Side-chain requirements of an antibody Fv modelled against a polyketide cyclase

A surface crowded with charges of both signs is awkward to bind. Each charged group gives up water on burial and needs a partner in return, yet a side chain that complements one may repel its neighbour. The site examined here, on a polyketide cyclase from Streptosporangiales, posed this problem: it was largely helical, with aspartates and glutamates interspersed among arginines.

The target had the sequence: MAEFEATRGMPAESMVVFGVASDVEIMDRWLPQGLSVHGSGPGTVEADGSLVPGDGRHEGLFRASEDQLRVEWGGRDHPDYSGWLQVADSAAGTSEVTVHISLLDEAQSGGRAEEVRELLDRSLDRLADEVQRRVSDAG

The starting antibody Fv had the sequence: VH: EVQLVQSGAEVKKPGESLKISCKGSGYDFTLFNTGWVRQMPGKGLEWMGIIYRDGTTTRYSPSFQGQVTISADKSITTAYLQWSSLKASDTAMYYCARPTFSGTLQYWGQGTLVTVSS VL: DIVMTQTPLSSPVTLGQPASISCRSSQSSGLLDLDLEVSWLQQRPGQPPRLLIYDTKFRESGVPDRFSGSGAGTDFTLKISRVEAEDVGVYYCMQDTGYPFTFGGGTKVEIK

Modelled complex:
């Protein structure tokens, strides 16, 4: 089990950022390269791509807590991957996001750790992009 | 509304200097990079380089390194593209663009036509 | 530099019919094991470029749903399901995963 964590400041207050981060309909726009998700039912998502073990398609569980500004996910029958995202307030009008993931198999290799960290950092950049898009559309 | 407004068209002679501008509005200029793209007459798009949101760090495409200077003035939310000595081959349309945090060129200026002829 | 090769160079299309534009990259960006992502730009006559598709498959806000992007590895495609008169222009693919950013040579779409 390899665990990775990344943190990024976000250009909006925590409720806006949480609204974007917990929106399953746009989640695959910012998740790491090689991971695509769609809602498949109450509290469930379907994930596929190169980061998903096996033949690429798995149903996962998904929980978002508005009170805690926290999103959690994991494989339904397999702990192939799991993680959480936490939003926190920072300076006025801004917030901070922390993402934590746990991976099995090939990603547990120490030789791939830099690649996974780069994927997380790029994913958080994309999340910030989606936050900016939501703020621009709110006008 | 995000807008990039560029300075007007320029007609120059070889050897002259030139500085064209790109003023950003409708967003916090200090949060975003600004890039420059060249389009030669009847040709495609070419990435020239970028100035980072700090207003001082630049990175150039190898084809443009040493050929132009990219700069910015954060106090007036403006990026610049500058030549010390123009050549006829610099005749082109020049666009500024604001990338997303992940690098996609989301917003574009209207372009500045630079014509260099003797 | 990552070379982006577009085909066709020109695509005359009957109004209301589909168009398909291909972009092939010289590498899949395996230097860091990050997959290449492509954006698609539209340049109407006399206008600046406009973002249509980002990260290979997502439409930018305000882009009609007749535009769709797809691809993986080195092969990427922009499709217009039903070409309208306003779709006339030049379309460029662009990669922003490696540096420097690079563009395809462009595909001119026109009504025949």
């Amino acid at each position: 089990m390899a665990e990775f964590e990344a943190t990024r400041g976000m250009p909006a207050e925590s409720m806006v950022v949480f609204g974007v981060a917990s929106d399953v309909e746009i989640m695959d726009r910012w998740l790491p390269q090689g991971l695509s998700v769609h809602g498949s039912g109450p509290g469930t998502v379907e994930a596929d791509g190169s980061l998903v073990p096996g033949d690429g398609r798995h149903e996962g569980l998904f929980r978002a807590s508005e009170d805690q500004l926290r999103v959690e996910w994991g494989g339904r029958d397999h702990p192939d991957y799991s993680g959480w995202l936490q939003v926190a307030d920072s300076a006025a009008g801004t917030s901070e996001v922390t993402v934590h993931i746990s991976l099995l198999d090939e990603a547990q290799s120490g030789g791939r750790a830099e690649e996974v960290r780069e994927l997380l950092d790029r994913s958080l950049d994309r999340l910030a992009d989606e936050v900016q898009r939501r703020v621009s559309d709110a006008g | 509304e995000v807008q990039l407004v560029q300075s007007g068209a320029e007609v120059k002679k070889p050897g002259e200097s030139l500085k064209i501008s790109c003023k950003g509005s409708g967003y916090d200029f200090t949060l975003f990079n600004t890039g420059w793209v060249r389009q030669m007459p009847g040709k495609g798009l070419e990435w020239m380089g970028i100035i980072y949101r700090d207003g001082t760090t630049t990175r150039y495409s190898p084809s443009f390194q040493g050929q132009v200077t990219i700069s910015a003035d954060k106090s007036i939310t403006t990026a610049y593209l500058q030549w010390s000595s123009l050549k006829a081959s610099d005749t082109a349309m020049y666009y500024c663009a604001r990338p997303t945090f992940s690098g996609t060129l989301q917003y574009w200026g209207q372009g500045t036509l630079v014509t260099v002829s003797s | 530099d990552i070379v982006m090769t577009q085909t066709p160079l020109s695509s005359p299309v009957t109004l209301g019919q589909p168009a398909s534009i291909s972009c092939r990259s010289s590498q899949s960006s395996g230097l860091l094991d990050l997959d290449l992502e492509v954006s698609w730009l539209q340049q109407r006559p006399g206008q600046p470029p406009r973002l249509l598709i980002y990260d290979t498959k997502f439409r930018e806000s305000g882009v009609p749903d007749r535009f769709s992007g797809s691809g993986a590895g080195t092969d990427f495609t922009l499709k217009i399901s039903r070409v309208e008169a306003e779709d006339v222009g030049v379309y460029y693919c662009m990669q922003d995963t490696g540096y420097p950013f690079t563009f395809g040579g462009g595909t001119k779409v026109e009504i025949k």

Binder residues are marked HC (heavy chain) or LC (light chain), and residues without a prefix belong to the target. Numbering runs sequentially along each chain and follows no antibody scheme. All structures were predicted, and all outcomes were computed from the modelled interfaces rather than measured. Each variant was made from, and compared with, the best design up to that point, called the reference.

(1) The first variant combined LC F58D and LC E60Y in CDR-L2. The phenylalanine had rested against D28 and R29, and the glutamate had formed a salt bridge with R133. The variant's predicted grip on the target loosened greatly, and the starting design remained the reference. No reliable pose was obtained, so the new contacts were unknown. Losing an aromatic packing surface together with a charge pair was a plausible cause, although the two effects could not be separated.

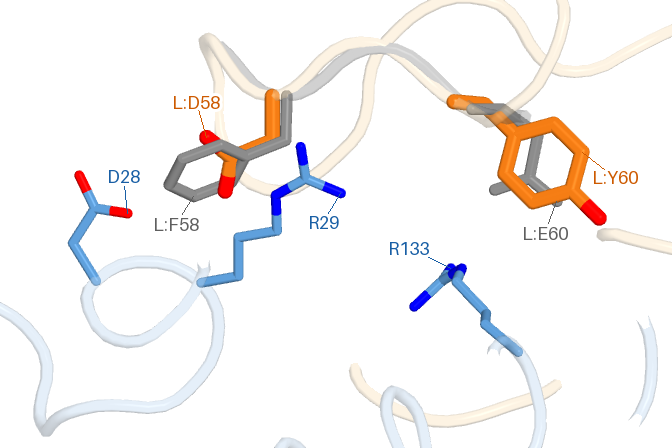
LC F58D and LC E60Y are laid onto the earlier design's pose beside D28, R29 and R133, with old side chains gray, new ones orange and target residues blue. Only one of the repeated predictions is pictured each time, with dashes for its possible hydrogen bonds; the text follows the consensus of the predictions, so the two can differ.

(2) HC L31V shortened a CDR-H1 leucine that had only grazed P11, in a target loop. With this mutation, the Fv likely ranked alongside the reference as a binder, and the leucine was kept. The valine made no persistent contact with the target, suggesting that the touch on P11 had contributed little.

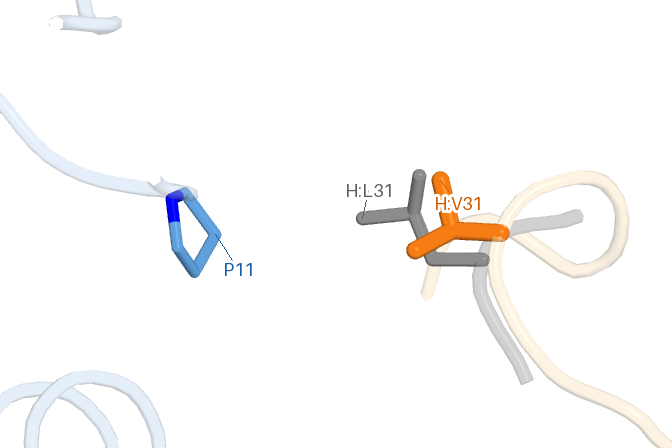
HC L31V is shown with target residue P11.

(3) LC Y54R replaced a framework tyrosine that had hydrogen-bonded to E130 and lain against R133. The Fv was expected to bind far less tightly, and the mutation was discarded. The complex could not be modelled with confidence. Arginine might in principle have paired with E130, but it probably sacrificed the fit of the ring while bringing positive charge close to R133.

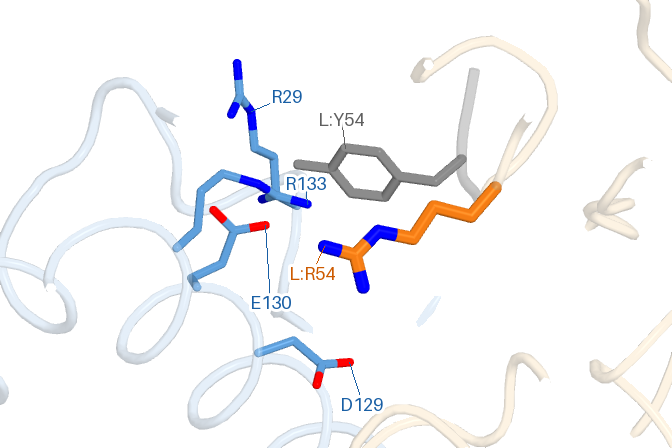
LC Y54R is shown with target residues R29, D129, E130 and R133.

(4) HC F101H and HC S102H altered adjacent residues of CDR-H3. The phenylalanine had nestled among P11, D125, A128, D129 and Q132, with its backbone hydrogen-bonded to D129. The serine had bonded to the same aspartate through both backbone and side chain. The modelled hold on the target became much looser, and neither mutation was retained. No dependable pose emerged. Histidine is smaller and more polar than phenylalanine but much bulkier than serine, so either exchange could have disturbed the arrangement around D129.

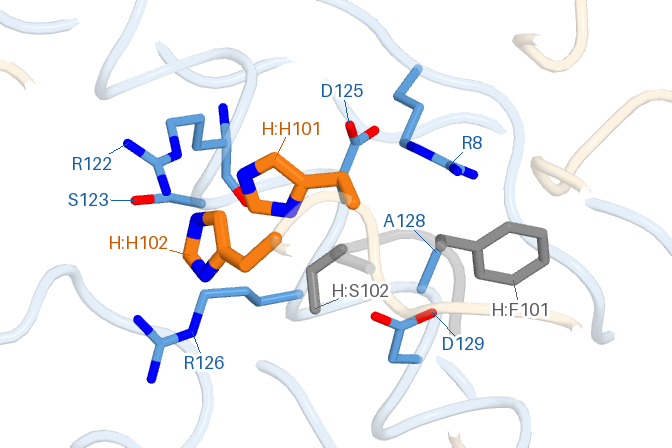
HC F101H and HC S102H are shown with target residues including D125, R126, A128 and D129.

(5) HC T100L in CDR-H3 was paired with LC K57N in CDR-L2. The threonine had pressed against D129 and hydrogen-bonded to it, whereas the lysine had merely brushed S36. As a binder, this variant likely ranked far below the reference, which stayed in place. Its position on the target was uncertain. A larger, nonpolar side chain beside the D129 carboxylate may have been unfavourable, but an effect of the LC mutation could not be excluded.

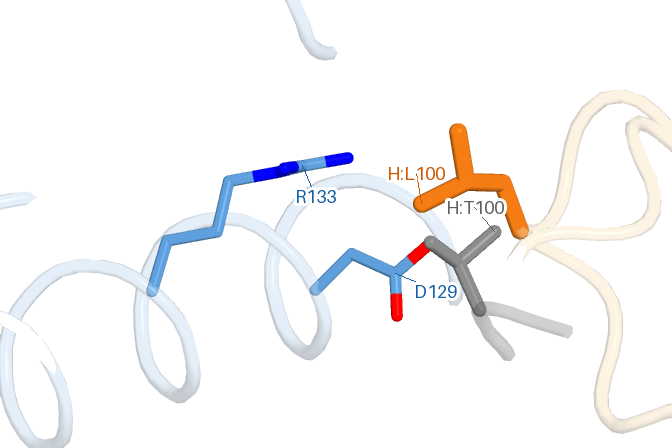
HC T100L is shown with target residues D129 and R133.

(6) HC Q106E in CDR-H3 was combined with LC D33G in CDR-L1. The glutamine had made glancing contact with R133, and the aspartate had sat near the similarly charged E115. Binding was expected to be much weaker, and both mutations were dropped. There was no trustworthy pose, and the earlier contacts did not explain the result, since adding an acid near R133 and removing one near E115 both appeared electrostatically reasonable. One possibility was that glycine made CDR-L1 too flexible.

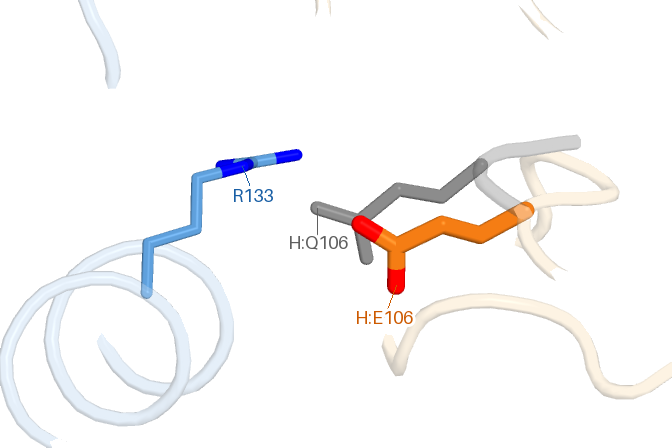
HC Q106E is shown with target residue R133.

(7) HC F101M and LC Y54W changed the phenylalanine lying over A128 and its neighbours, and the tyrosine that met E130 and R133. The computed grip slackened markedly, leaving the reference unchanged. New contacts could not be assigned. Methionine preserved hydrophobicity without a flat ring, while tryptophan preserved aromaticity but added bulk and lacked the hydroxyl, so either might have fitted poorly.

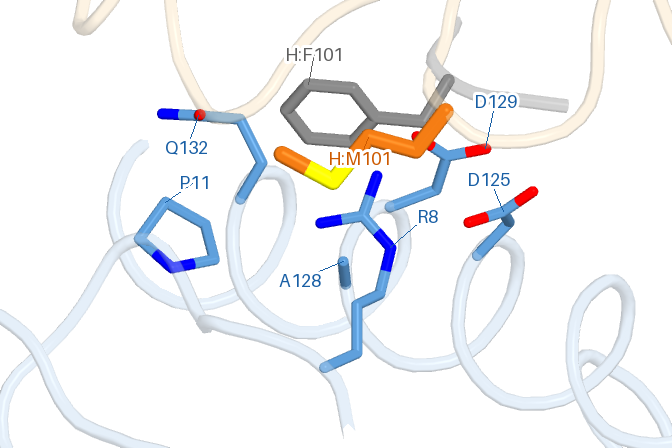
HC F101M is shown with target residues R8, P11, D125, A128, D129 and Q132.

(8) HC F101Y added a hydroxyl to the ring that had contacted P11, D125, A128, D129 and Q132. The resulting binder likely stood level with the reference, and phenylalanine was retained. The tyrosine preserved the packing against A128 and D129 and the backbone bond to D129. It also reached R8 and hydrogen-bonded to Q132, but no longer lay against P11 or D125. The shared six-membered ring apparently maintained the central fit, while gains and losses at its edges roughly cancelled.

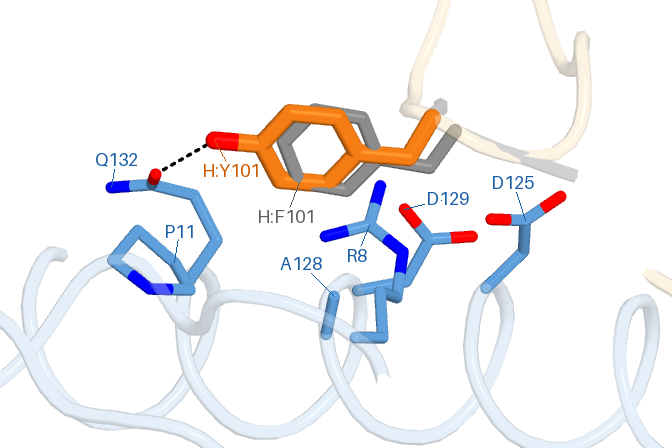
HC F101Y is shown with target residues R8, P11, D125, A128, D129 and Q132.

(9) HC N33S shortened a CDR-H1 asparagine that had no lasting contact with the target. The Fv was predicted to bind much less tightly, so the asparagine stayed. No convincing pose was found, and direct contacts offered no explanation. The amide may have supported the shape of the neighbouring loops from within the antibody.

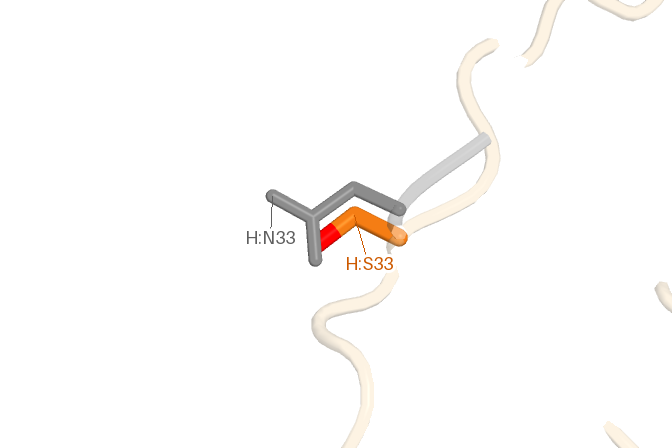
HC N33S is shown with no target residue close enough to be drawn.

(10) HC S102K was introduced together with LC Y54R, replacing the serine bonded to D129 and the tyrosine bonded to E130. The variant's predicted hold on the target weakened sharply, and it was set aside. It could not be placed reliably, so there was no evidence that either basic residue paired with the nearby acids. Because LC Y54R had been highly unfavourable alone, the result said little about the lysine.

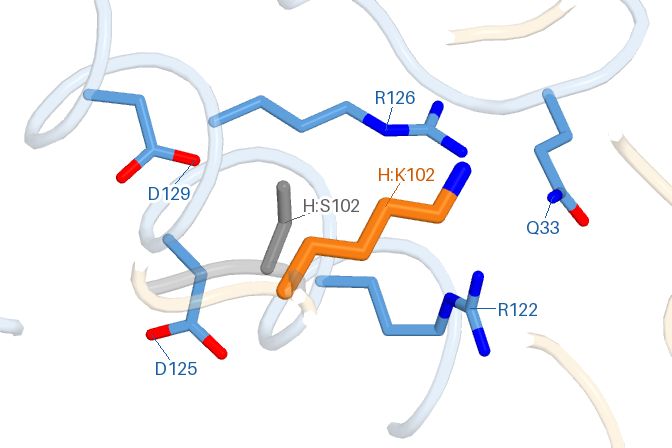
HC S102K is laid onto the earlier design's pose beside target residues Q33, R122, D125, R126 and D129.

(11) HC F101L, made alone, put a branched aliphatic side chain in place of the ring between P11 and the helix bearing D129. This Fv likely fell far below the reference as a binder and was not carried forward. Its binding geometry remained unresolved. Taken with the tolerance of tyrosine, the result suggested that the position needed a broad aromatic face, and that hydrophobicity alone was insufficient.

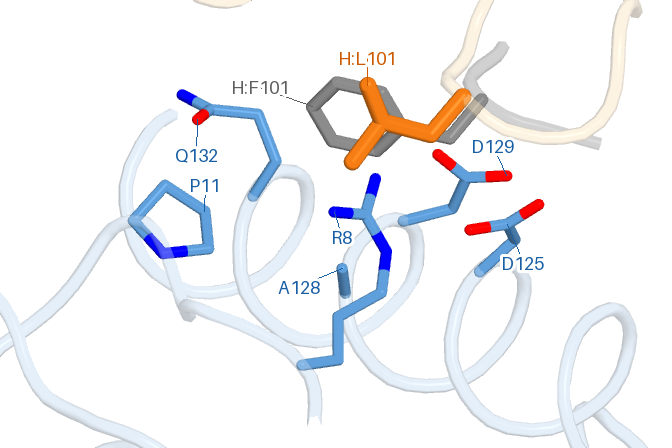
HC F101L is shown with target residues R8, P11, D125, A128, D129 and Q132.

(12) LC T97N exchanged a CDR-L3 threonine that had lightly touched R122. The Fv was expected to bind far more tightly, and it became the reference. The asparagine itself still only skimmed R122. Elsewhere, LC L31 settled against E118 and LC E37 against Q33, while the backbone of LC D35 lost its hydrogen bond to Q33. Contacts at the mutated position therefore did not account for the gain, which may have arisen from a repositioning of CDR-L1.

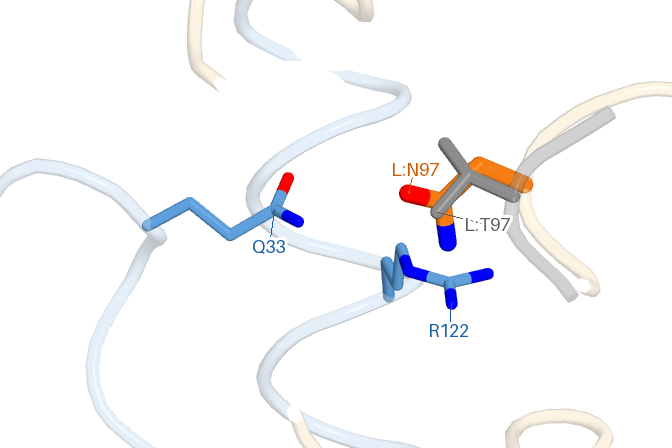
LC T97N is shown with target residues Q33 and R122.

(13) LC L31F and LC E60W enlarged the leucine now resting on E118 and replaced the glutamate paired with R133. The modelled grip loosened greatly, and the reference kept LC T97N as its only mutation. No credible pose was available. Both variants that removed LC E60 had fared badly, consistent with an important salt bridge, but each carried a second mutation, and here the phenylalanine might also have crowded the helix.

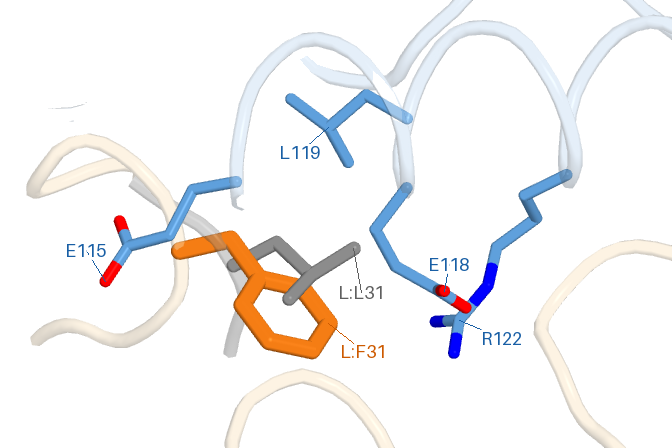
LC L31F is shown with target residues E115, E118, L119 and R122.

(14) LC G30K in CDR-L1 and LC G98H in CDR-L3 replaced glycines that had made no consistent contact with the target. The variant likely ranked above the reference as a binder, and both mutations were carried forward. The lysine just reached E115, the histidine had no stable target contact, and LC L32 gained packing against L119. Attraction to the acidic patch around E115, or reduced loop flexibility, could have helped, although neither mutation was tested alone.

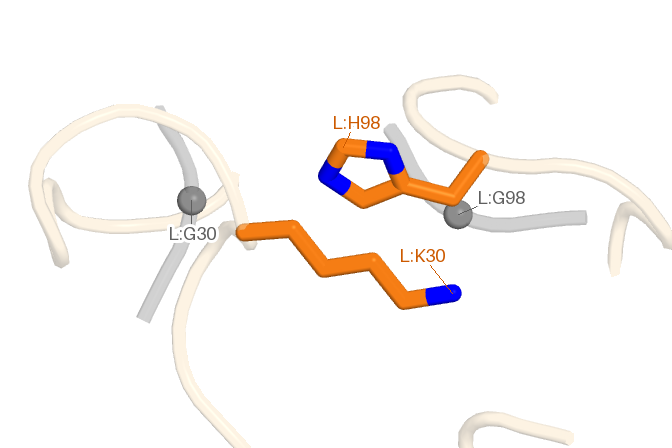
LC G30K and LC G98H are shown with no target residue close enough to be drawn.

(15) HC G103N and HC T104Q changed CDR-H3 residues that had not steadily engaged the target. The Fv was expected to bind more tightly and replaced the reference. The asparagine found no regular partner on the target, and the glutamine only brushed D129 and R133. However, HC S102 gained a hydrogen bond to the backbone of R126, LC L31 packed against R122, and the backbone of LC N97 bonded to R122. The hydrogen bonds from HC T100 to D129 and from the HC S102 backbone to R122 were lost. The pair probably acted indirectly, by adjusting how the loops sat on the helix.

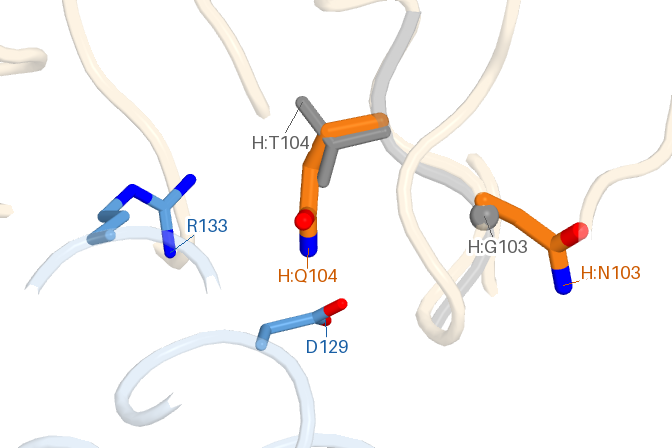
HC G103N and HC T104Q are shown with target residues D129 and R133.

The best design overall was variant 15, which carried LC G30K, LC T97N, LC G98H, HC G103N and HC T104Q and was predicted to bind far better than the starting Fv.

Its sequence was: VH: EVQLVQSGAEVKKPGESLKISCKGSGYDFTLFNTGWVRQMPGKGLEWMGIIYRDGTTTRYSPSFQGQVTISADKSITTAYLQWSSLKASDTAMYYCARPTFSNQLQYWGQGTLVTVSS VL: DIVMTQTPLSSPVTLGQPASISCRSSQSSKLLDLDLEVSWLQQRPGQPPRLLIYDTKFRESGVPDRFSGSGAGTDFTLKISRVEAEDVGVYYCMQDNHYPFTFGGGTKVEIK

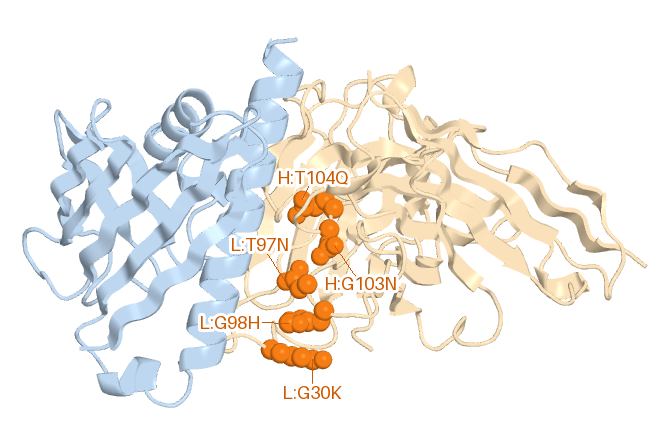
The whole final complex is shown with the target pale blue, the binder pale orange and the side chains that differ from the start as orange spheres.

The predictions favoured a binder that held the helix around D129 with CDR-H3. This called for phenylalanine or tyrosine at HC 101, flanked in the best design by the small hydroxyl-bearing HC T100 and HC S102, with HC F32 against Q132. On the light chain, the favoured arrangement had LC Y54 bonded to E130, LC F58 against D28 and R29, and LC S61 bonded to D137. The acids LC D33, LC D55 and LC E60 paired with R112, R126 and R133, respectively, while LC L31, LC L32 and LC L34 covered the stretch from E115 to R122.

Predicted gains came from polar residues at the margins of this interface, most clearly asparagine at LC 97. The clearest changes to avoid were leucine at HC 101, arginine at LC 54 and serine at HC 33, despite the last position's lack of steady target contact. Evidence from paired mutations argued more tentatively against bulky residues at HC 100 and HC 102, and against removing the acids at LC 33 and LC 60 or the ring at LC 58. Overall, the models favoured preserving the aromatic contacts and charge pairs while varying the loop residues around them.